# Antibody Fv designs against a Hyphomicrobiales cold-shock protein

Target, a cold-shock protein from Hyphomicrobiales: MCKGTVKHYDGRKGVGIVIPDNGGKDLIIDIKALDRAGLGSPAIGQTLEFDVETDRHGREFAVSLRLT

Starting Fv, numbered sequentially along each chain: VH: QVQLPESGPRLVKPSETLSLTCSVSGESISSGDAEWTWIRQHPGKGLEWIGNIDSSGDTNYSPSLKTRLTISIDTSKNQFYLRLNSATAADTAVYYCARRYLEHSDDEPFLYYISVWGQGTTVTVSS VL: DIVMTQSPLSLPVTPGEPASISCRSSQSFLDSDGSLNLDWYLQKPGQSPQLLIYLLSILDSGVPDRFSGSGSGTYFTLKISRVEAEDVGVYYCMQDVDDIFTFGQGTKVEIK

A model of the two together, with the target as the first chain:
Amino acid sequence: MCKGTVKHYDGRKGVGIVIPDNGGKDLIIDIKALDRAGLGSPAIGQTLEFDVETDRHGREFAVSLRLT
Amino acid sequence: QVQLPESGPRLVKPSETLSLTCSVSGESISSGDAEWTWIRQHPGKGLEWIGNIDSSGDTNYSPSLKTRLTISIDTSKNQFYLRLNSATAADTAVYYCARRYLEHSDDEPFLYYISVWGQGTTVTVSS
Amino acid sequence: DIVMTQSPLSLPVTPGEPASISCRSSQSFLDSDGSLNLDWYLQKPGQSPQLLIYLLSILDSGVPDRFSGSGSGTYFTLKISRVEAEDVGVYYCMQDVDDIFTFGQGTKVEIK
């Protein structure tokens, strides 16, 4: 669906940041989305495919993570 | 909607204790999802973090203030408190209480940032 | 002790033009699990501070996409692609390292 590149991963908080290829806003990756995908901690610069979900506060997250 | 009014004496004499109360409304202080925070702003200057406390009573204090500083919480009153002993003119500031981190759903991680700020109260330390 | 140094401290701007604010941490290696929590806050005239950006580059809900954050290591940048009159105020970076929170000195953005 969407593709992007891992910009940062905070192992302490279990969250990361992905930059969408389409030039949109940076998105949050949470460790639960990585766990559901069977992925370990991502490397900075790693490419992923994902869907975007919006929570009840309007925050956008990368979900359904897949390797490219 | 969460609100965080600050209250307490606006004038404190040098060497006395600066005491403030933050009354939390719109959210239970005992939820466990927040760090309740004190921040101050000196006249014509920037922001300085003082310390925080969680619903379990665990505190983190600014190293520069730690020896004079006590932050406490009363979950039954939905309030948390600042006490700064041995006040000096350098403690003159606007004092904010704040809520650190955001409410999350069961499927989302804890994300840490200051989500709500009080309106601020001016405390002057002067003879 | 960590010092967060902002530059410039005063930034007069013309509406419609870009603006850039930097923030530098005095501590070059902050913890072993590798991540820096860097936030940006805006204090508009007569108001309490409000969140703009957290986790380095994530915009708070309702923040326009003309704002962006970037950086790594000890050097971080807030950019406004096209300044609007409502963007005036004092901008603060803030870093959380080992549960100690340190603000930069603030950058006053004002219309010239």

All structures and binding effects here are computational predictions, not experimental measurements.

## The light-chain loops and CDR-H3

Light D33Y + L36I + D98E is predicted to be harmful. The original residues only graze target Gly11, His8 and Arg12, respectively, yet the new design has no reliable binding pose. Such faint contacts don't explain the loss, and the starting Fv remains the parent.

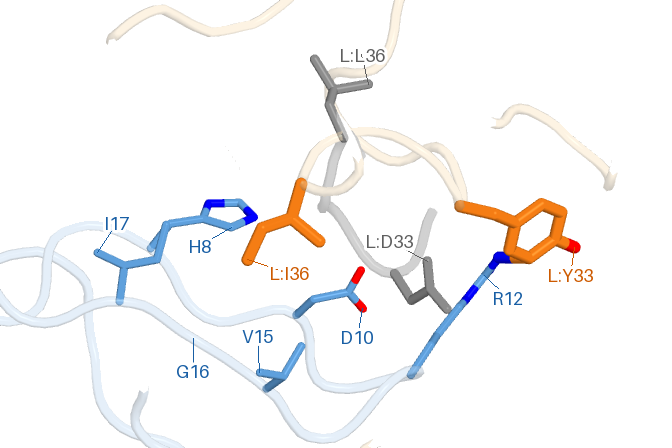
Light L36I and D33Y near target His8, Asp10 and Arg12, with old side chains gray, new ones orange and target residues blue. In every panel, a dashed line is a polar contact in that particular model; the description keeps to bonds found in a majority of the models.

Heavy Y112L with light L55A + L56F scores far below the parent. Heavy Tyr112 originally rests against target Lys13 and light Leu55 against target Val15, while light Leu56 brushes target Ile17. The model can no longer place the Fv with confidence, perhaps because both of the firmer contacts lose bulk.

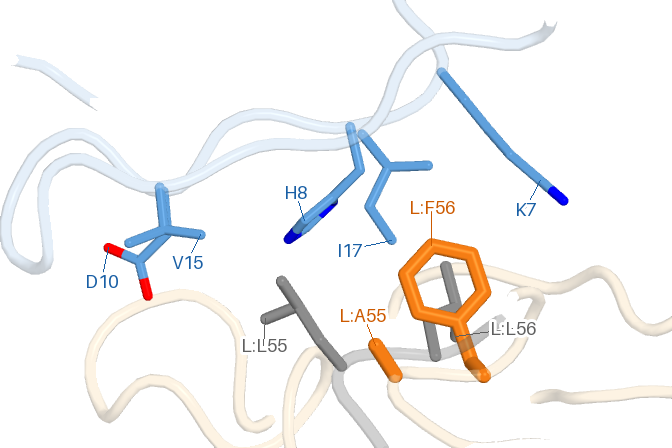
Light L55A and L56F near target His8, Val15 and Ile17.

For heavy E108Y with light D33F + D98Y, the predicted effect is strongly negative. Heavy Glu108 forms a salt bridge with target Arg59, although it also lies near the like-charged target Asp55; the light residues are peripheral. Trading these acids for aromatics leaves the pose uncertain, and losing the bridge may contribute.

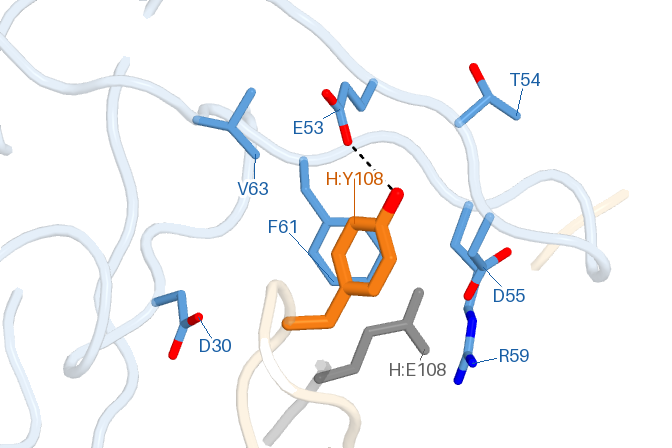
Heavy E108Y near target Asp55, Arg59 and Phe61.

## Heavy position 101 and CDR-L2

Heavy Y101H is predicted to be harmless, with no real gain. The tyrosine has no stable contact, and histidine just reaches target His57. Elsewhere, heavy Asp106 gains a salt bridge to target Lys32 and heavy Phe110 meets target Val15, but packing against target Asp30 and Phe61 is lost. These shifts may cancel, and the parent stays.

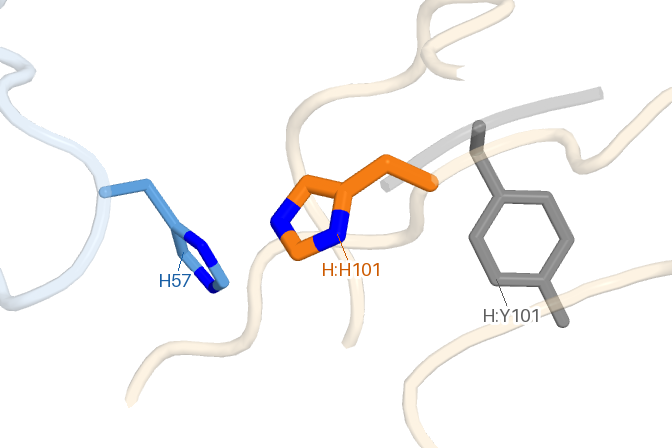
Heavy Y101H beside target His57.

Light L59W + D98Y gives a poorer predicted binder. Tryptophan lies against target Lys25 just as leucine does, so the larger ring finds no new partner. Light Tyr98 gives up the aspartate's slight contact with target Arg12, and heavy Leu111 comes away from target Phe61.

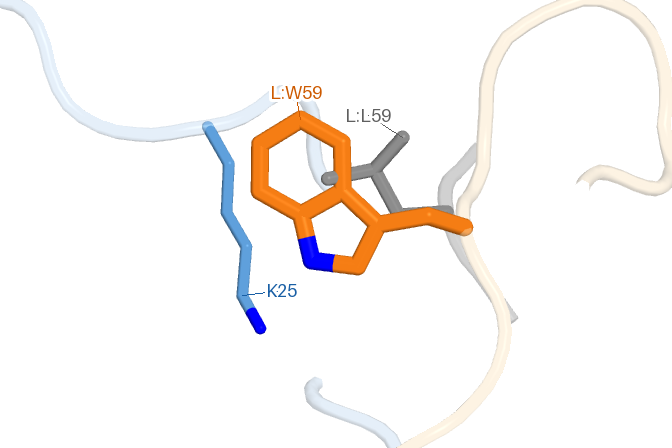
Light L59W beside target Lys25.

Light L55I + L59Y also scores below the parent. The leucines cover target Val15 and Lys25, and their replacements yield no dependable pose. Branching nearer the backbone at light 55 or an aromatic at light 59 could fit poorly, but this design can't separate the two.

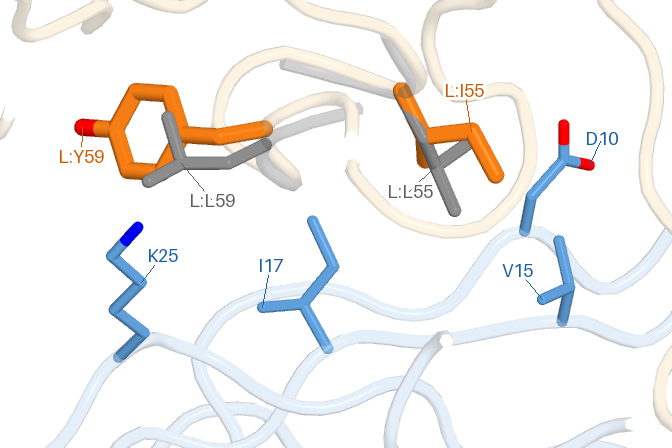
Light L55I and L59Y near target Val15, Ile17 and Lys25.

## CDR-H3 and the target's helix

Heavy E103D + S105Y with light G34E is predicted to be helpful and becomes the parent. Where serine has no steady contact, heavy Tyr105 lies across target Ile31, Lys32 and Asp35 and hydrogen-bonds to that aspartate. Heavy 103 moves from grazing target His57 and Arg59 to a salt bridge with target Lys32.

Heavy Phe110 also settles against target Val15, Asp30 and Lys32, while light 34 stays out of contact. Engaging the helix plausibly explains the gain, though no single substitution can take the credit.

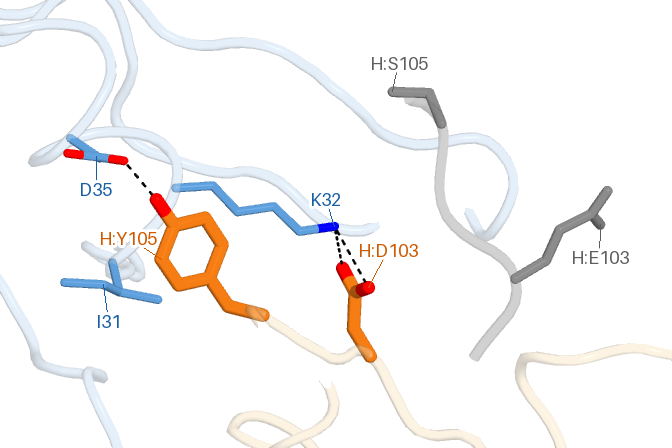
Heavy S105Y and E103D near target Ile31, Lys32 and Asp35, with the old binder laid onto the new pose.

Heavy Y105D with light L55Y + S57K is predicted to be very harmful, and no trustworthy pose emerges. An acid replaces the ring that hydrogen-bonds to target Asp35, which could cause repulsion. The design also crowds a tyrosine into the leucine's place by target Val15 and removes the serine that bonds to target Asp26.

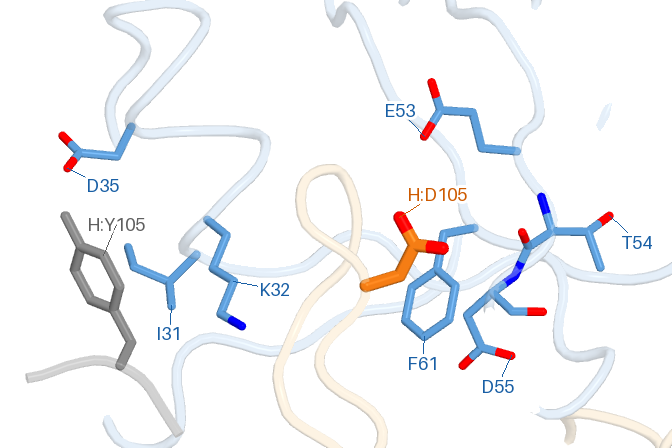
Heavy Y105D near target Ile31, Lys32 and Asp35, with the variant laid onto the parent's pose.

The predicted effect of heavy R99Y + Y112L is negative. Heavy 99 goes from no stable contact to skimming target Arg56 and His57, while leucine at heavy 112 cannot keep the tyrosine's hydrogen bond to target Lys13. Heavy Asp103 also ends up near the like-charged target Asp55. A new salt bridge from heavy Glu27 to target Arg56 apparently doesn't compensate.

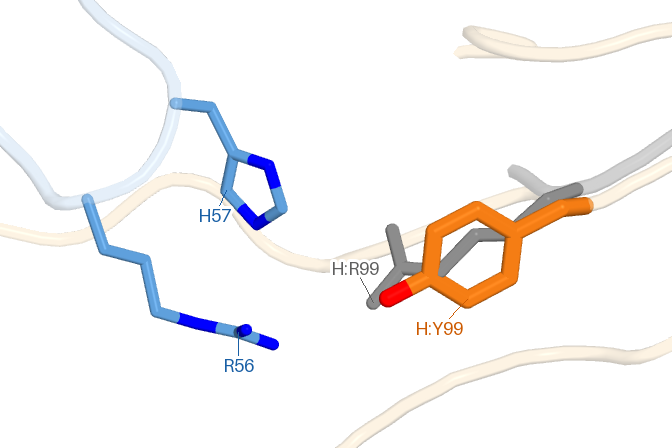
Heavy R99Y near target Arg56 and His57.

Heavy F110Y scores above the parent and is carried forward. The ring keeps its place against target Val15, Asp30 and Lys32, and the added hydroxyl hydrogen-bonds to target Asp30. Heavy Asp103 also gains a salt bridge to target Arg59. This lone substitution suggests that tyrosine suits a patch where a nonpolar side chain adjoins a carboxylate.

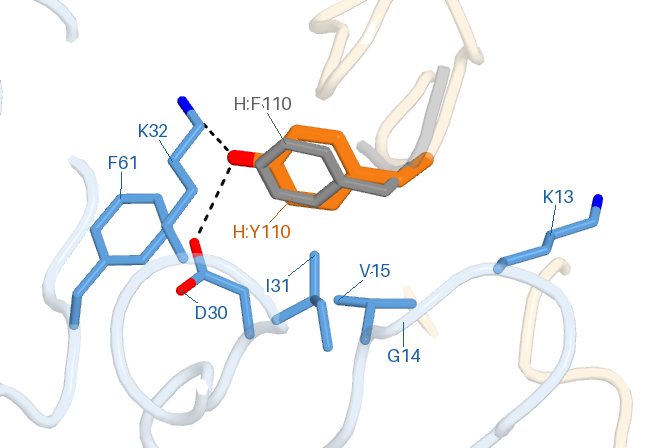
Heavy F110Y among target Val15, Asp30 and Lys32.

## CDR-L3 and the flank of CDR-H3

Light D96E scores level with the parent and is not kept. Neither acid makes lasting contact with the target. Heavy Tyr101 loses a hydrogen bond to target Arg59, at no evident cost.

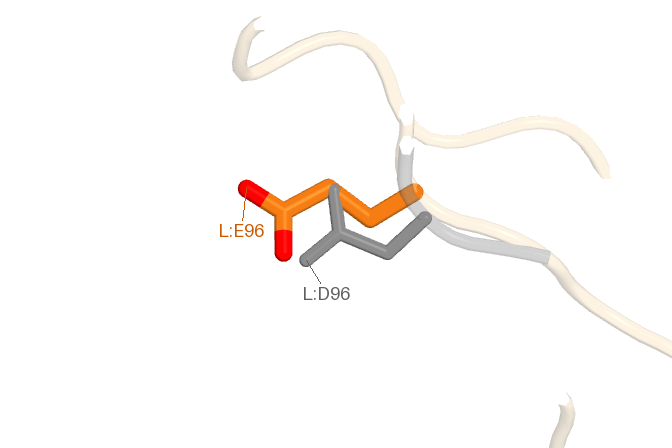
Light D96E, with no target residue close enough to draw.

Heavy E35Y + Y101R + Y105S makes a much poorer predicted binder. Heavy 35 is out of contact either way. At heavy 101, a ring that lies against target His57 and Arg59 becomes a positive charge close to that arginine. Serine at heavy 105 lets go of the helix, and heavy Tyr110 loses target Val15 and Asp30. Repulsion and lost packing probably both contribute.

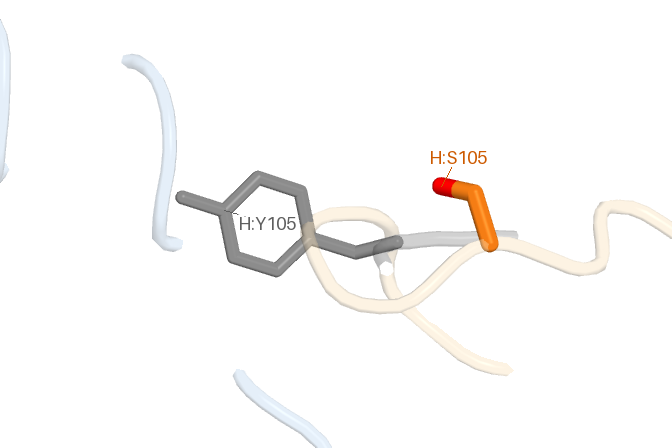
Heavy Y105S, with the old binder laid onto the new pose and no target residue close enough to draw.

Heavy Y101H with light F29Y + D96E scores far above the parent and replaces it. The contacts don't explain why. Histidine only brushes target His57 and Arg59, giving up the tyrosine's packing and hydrogen bond, and neither light position steadily touches the target. Light Leu36 picks up target Tyr9, while heavy Tyr113 and light Tyr54 lose target Arg59.

Heavy Y101H was neutral in the starting Fv, and light D96E in this parent. The gain could come from light F29Y or from the combination.

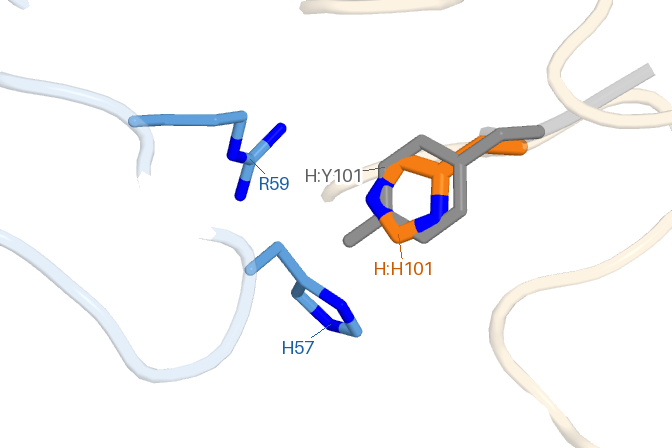
Heavy Y101H near target His57 and Arg59.

## The target's strands and their polar rim

Heavy L111I with light Y54F is a better predicted binder and becomes the parent. Leucine at heavy 111 contacts only target Ile28, whereas isoleucine also reaches target Val15 and Phe61. Light Phe54 keeps target Ile28 and adds target Arg59. Despite small contact losses elsewhere, the pair seems to cover this largely hydrophobic surface better.

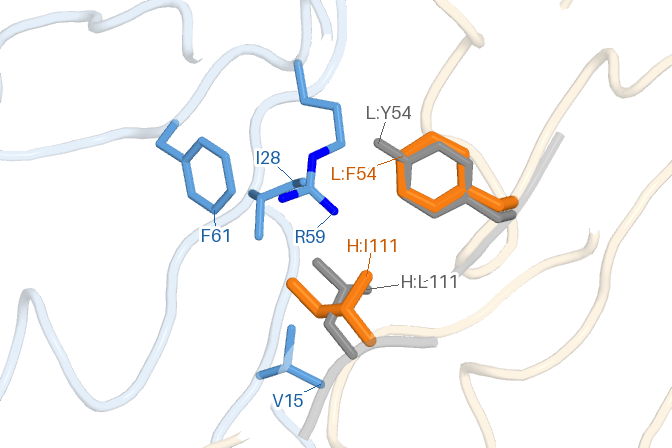
Heavy L111I and light Y54F near target Val15, Ile28, Arg59 and Phe61.

Heavy Y110S with light D33S + S57A has a strongly negative predicted effect. Serine at heavy 110 loses the hydrogen bond to target Asp30 and only skims target Lys13 and Val15. Light 33 trades a salt bridge with target Arg12 for a hydrogen bond, and light Asp31 loses its bridge too. Alanine at light 57 cannot bond to target Asp26. These losses likely outweigh removing an acid near target Asp10.

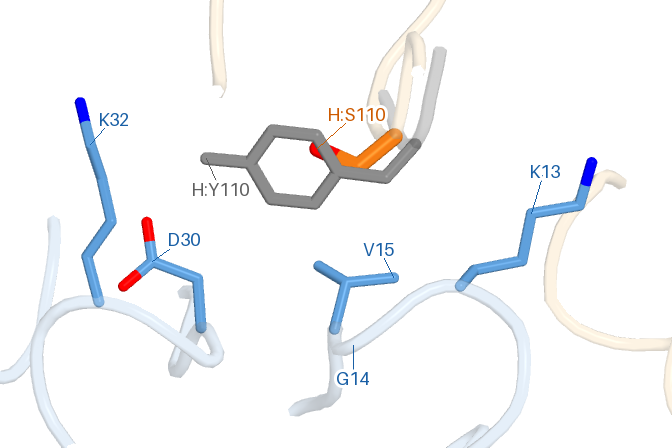
Heavy Y110S near target Lys13, Val15 and Asp30.

Heavy I111M is predicted to make essentially no difference, so isoleucine stays. Methionine keeps target Ile28 and Phe61 but not Val15, suggesting some latitude in hydrophobic shape here.

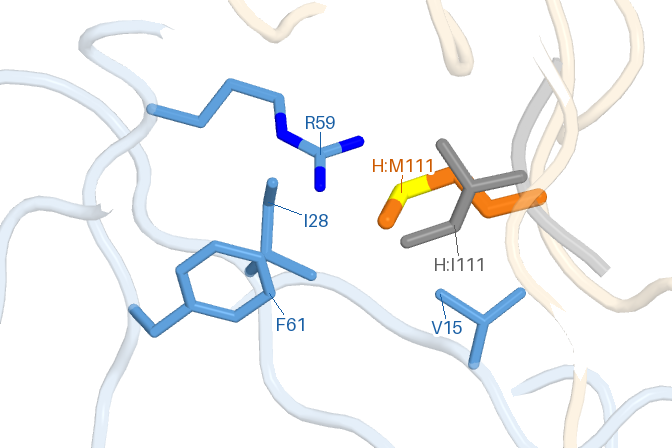
Heavy I111M near target Val15, Ile28 and Phe61.

Light L56P + I58T + L59A scores far below the parent. Light Leu56 normally covers target His8 and Ile17, light Ile58 spans target Ile17, Asp26, Leu27 and Ile28, and light Leu59 meets target Lys25. No convincing pose remains, plausibly because the smaller side chains strip away hydrophobic surface and proline constrains the loop.

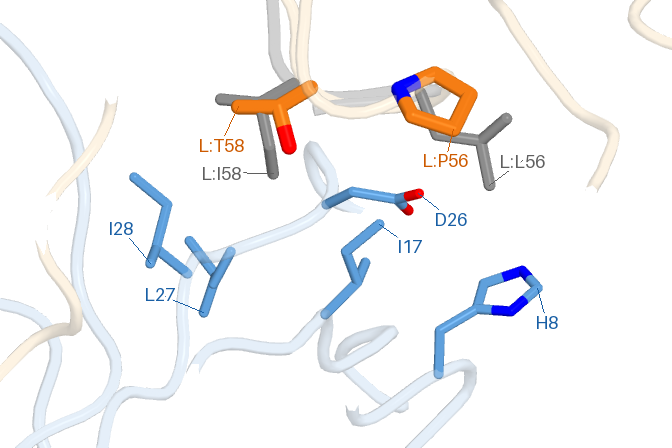
Light I58T and L56P near target His8, Ile17 and Ile28, with the variant laid onto the parent's pose.

Heavy Y105F + Y112W with light I58M is predicted to be very harmful. The pose shifts, and heavy Phe105, with no hydroxyl for target Asp35, leaves the helix for target Ile28, Asp30 and Phe61. Heavy Trp112 loses the tyrosine's hydrogen bond to target Lys13, light Met58 misses target Leu27, and light Ser57 releases target Asp26. The missing hydroxyls may help set the pose, although neither is tested alone.

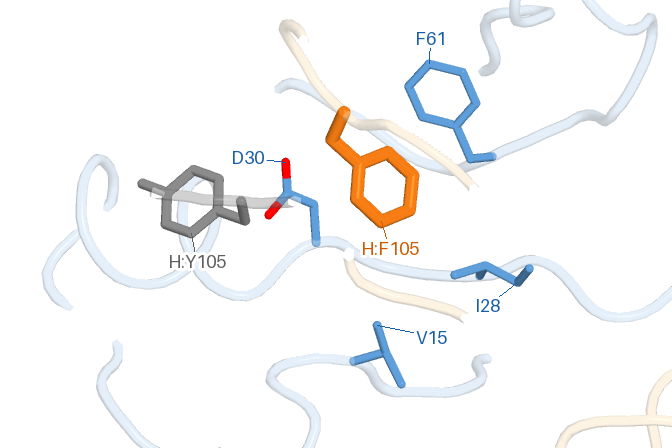
Heavy Y105F near target Ile28, Asp30 and Phe61, with the old binder laid onto the new pose.

## What the predictions favor

The best design carries heavy Y101H + E103D + S105Y + F110Y + L111I and light F29Y + G34E + Y54F + D96E. It scores far above the starting Fv, with a confidently modelled interface.

Final Fv: VH: QVQLPESGPRLVKPSETLSLTCSVSGESISSGDAEWTWIRQHPGKGLEWIGNIDSSGDTNYSPSLKTRLTISIDTSKNQFYLRLNSATAADTAVYYCARRHLDHYDDEPYIYYISVWGQGTTVTVSS VL: DIVMTQSPLSLPVTPGEPASISCRSSQSYLDSDESLNLDWYLQKPGQSPQLLIFLLSILDSGVPDRFSGSGSGTYFTLKISRVEAEDVGVYYCMQEVDDIFTFGQGTKVEIK

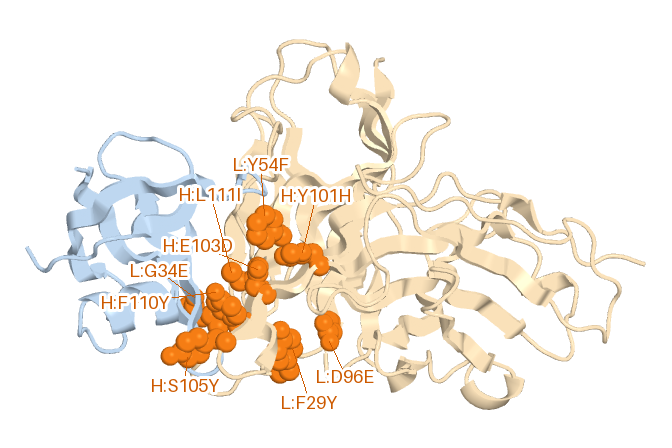
The final complex, with the target pale blue, the binder pale orange and side chains that differ from the start as orange spheres.

The predictions favor hydrophobic cover over target Val15, Ile17, Ile28 and Phe61. It comes from isoleucine or methionine at heavy 111, together with light Leu36, Phe54, Leu55, Leu56 and Ile58.

Around that patch, they favor tyrosines that can hydrogen-bond: heavy 105 to target Asp35, heavy 110 to target Asp30 and heavy 112 to target Lys13. Heavy 110 has the cleanest evidence, since its substitution is tested alone. Light Ser57 supplies a small hydroxyl for target Asp26. Acids pair with the target's arginines: light Asp31 and Asp33 with Arg12, heavy Asp33 with Arg56, and heavy Asp103 with Arg59.

The predictions argue against replacing those tyrosines, shrinking or enlarging the aliphatic side chains of CDR-L2, and placing like charges beside target Arg59 or Asp35. These warnings come from combined substitutions, so each is less certain for any one position.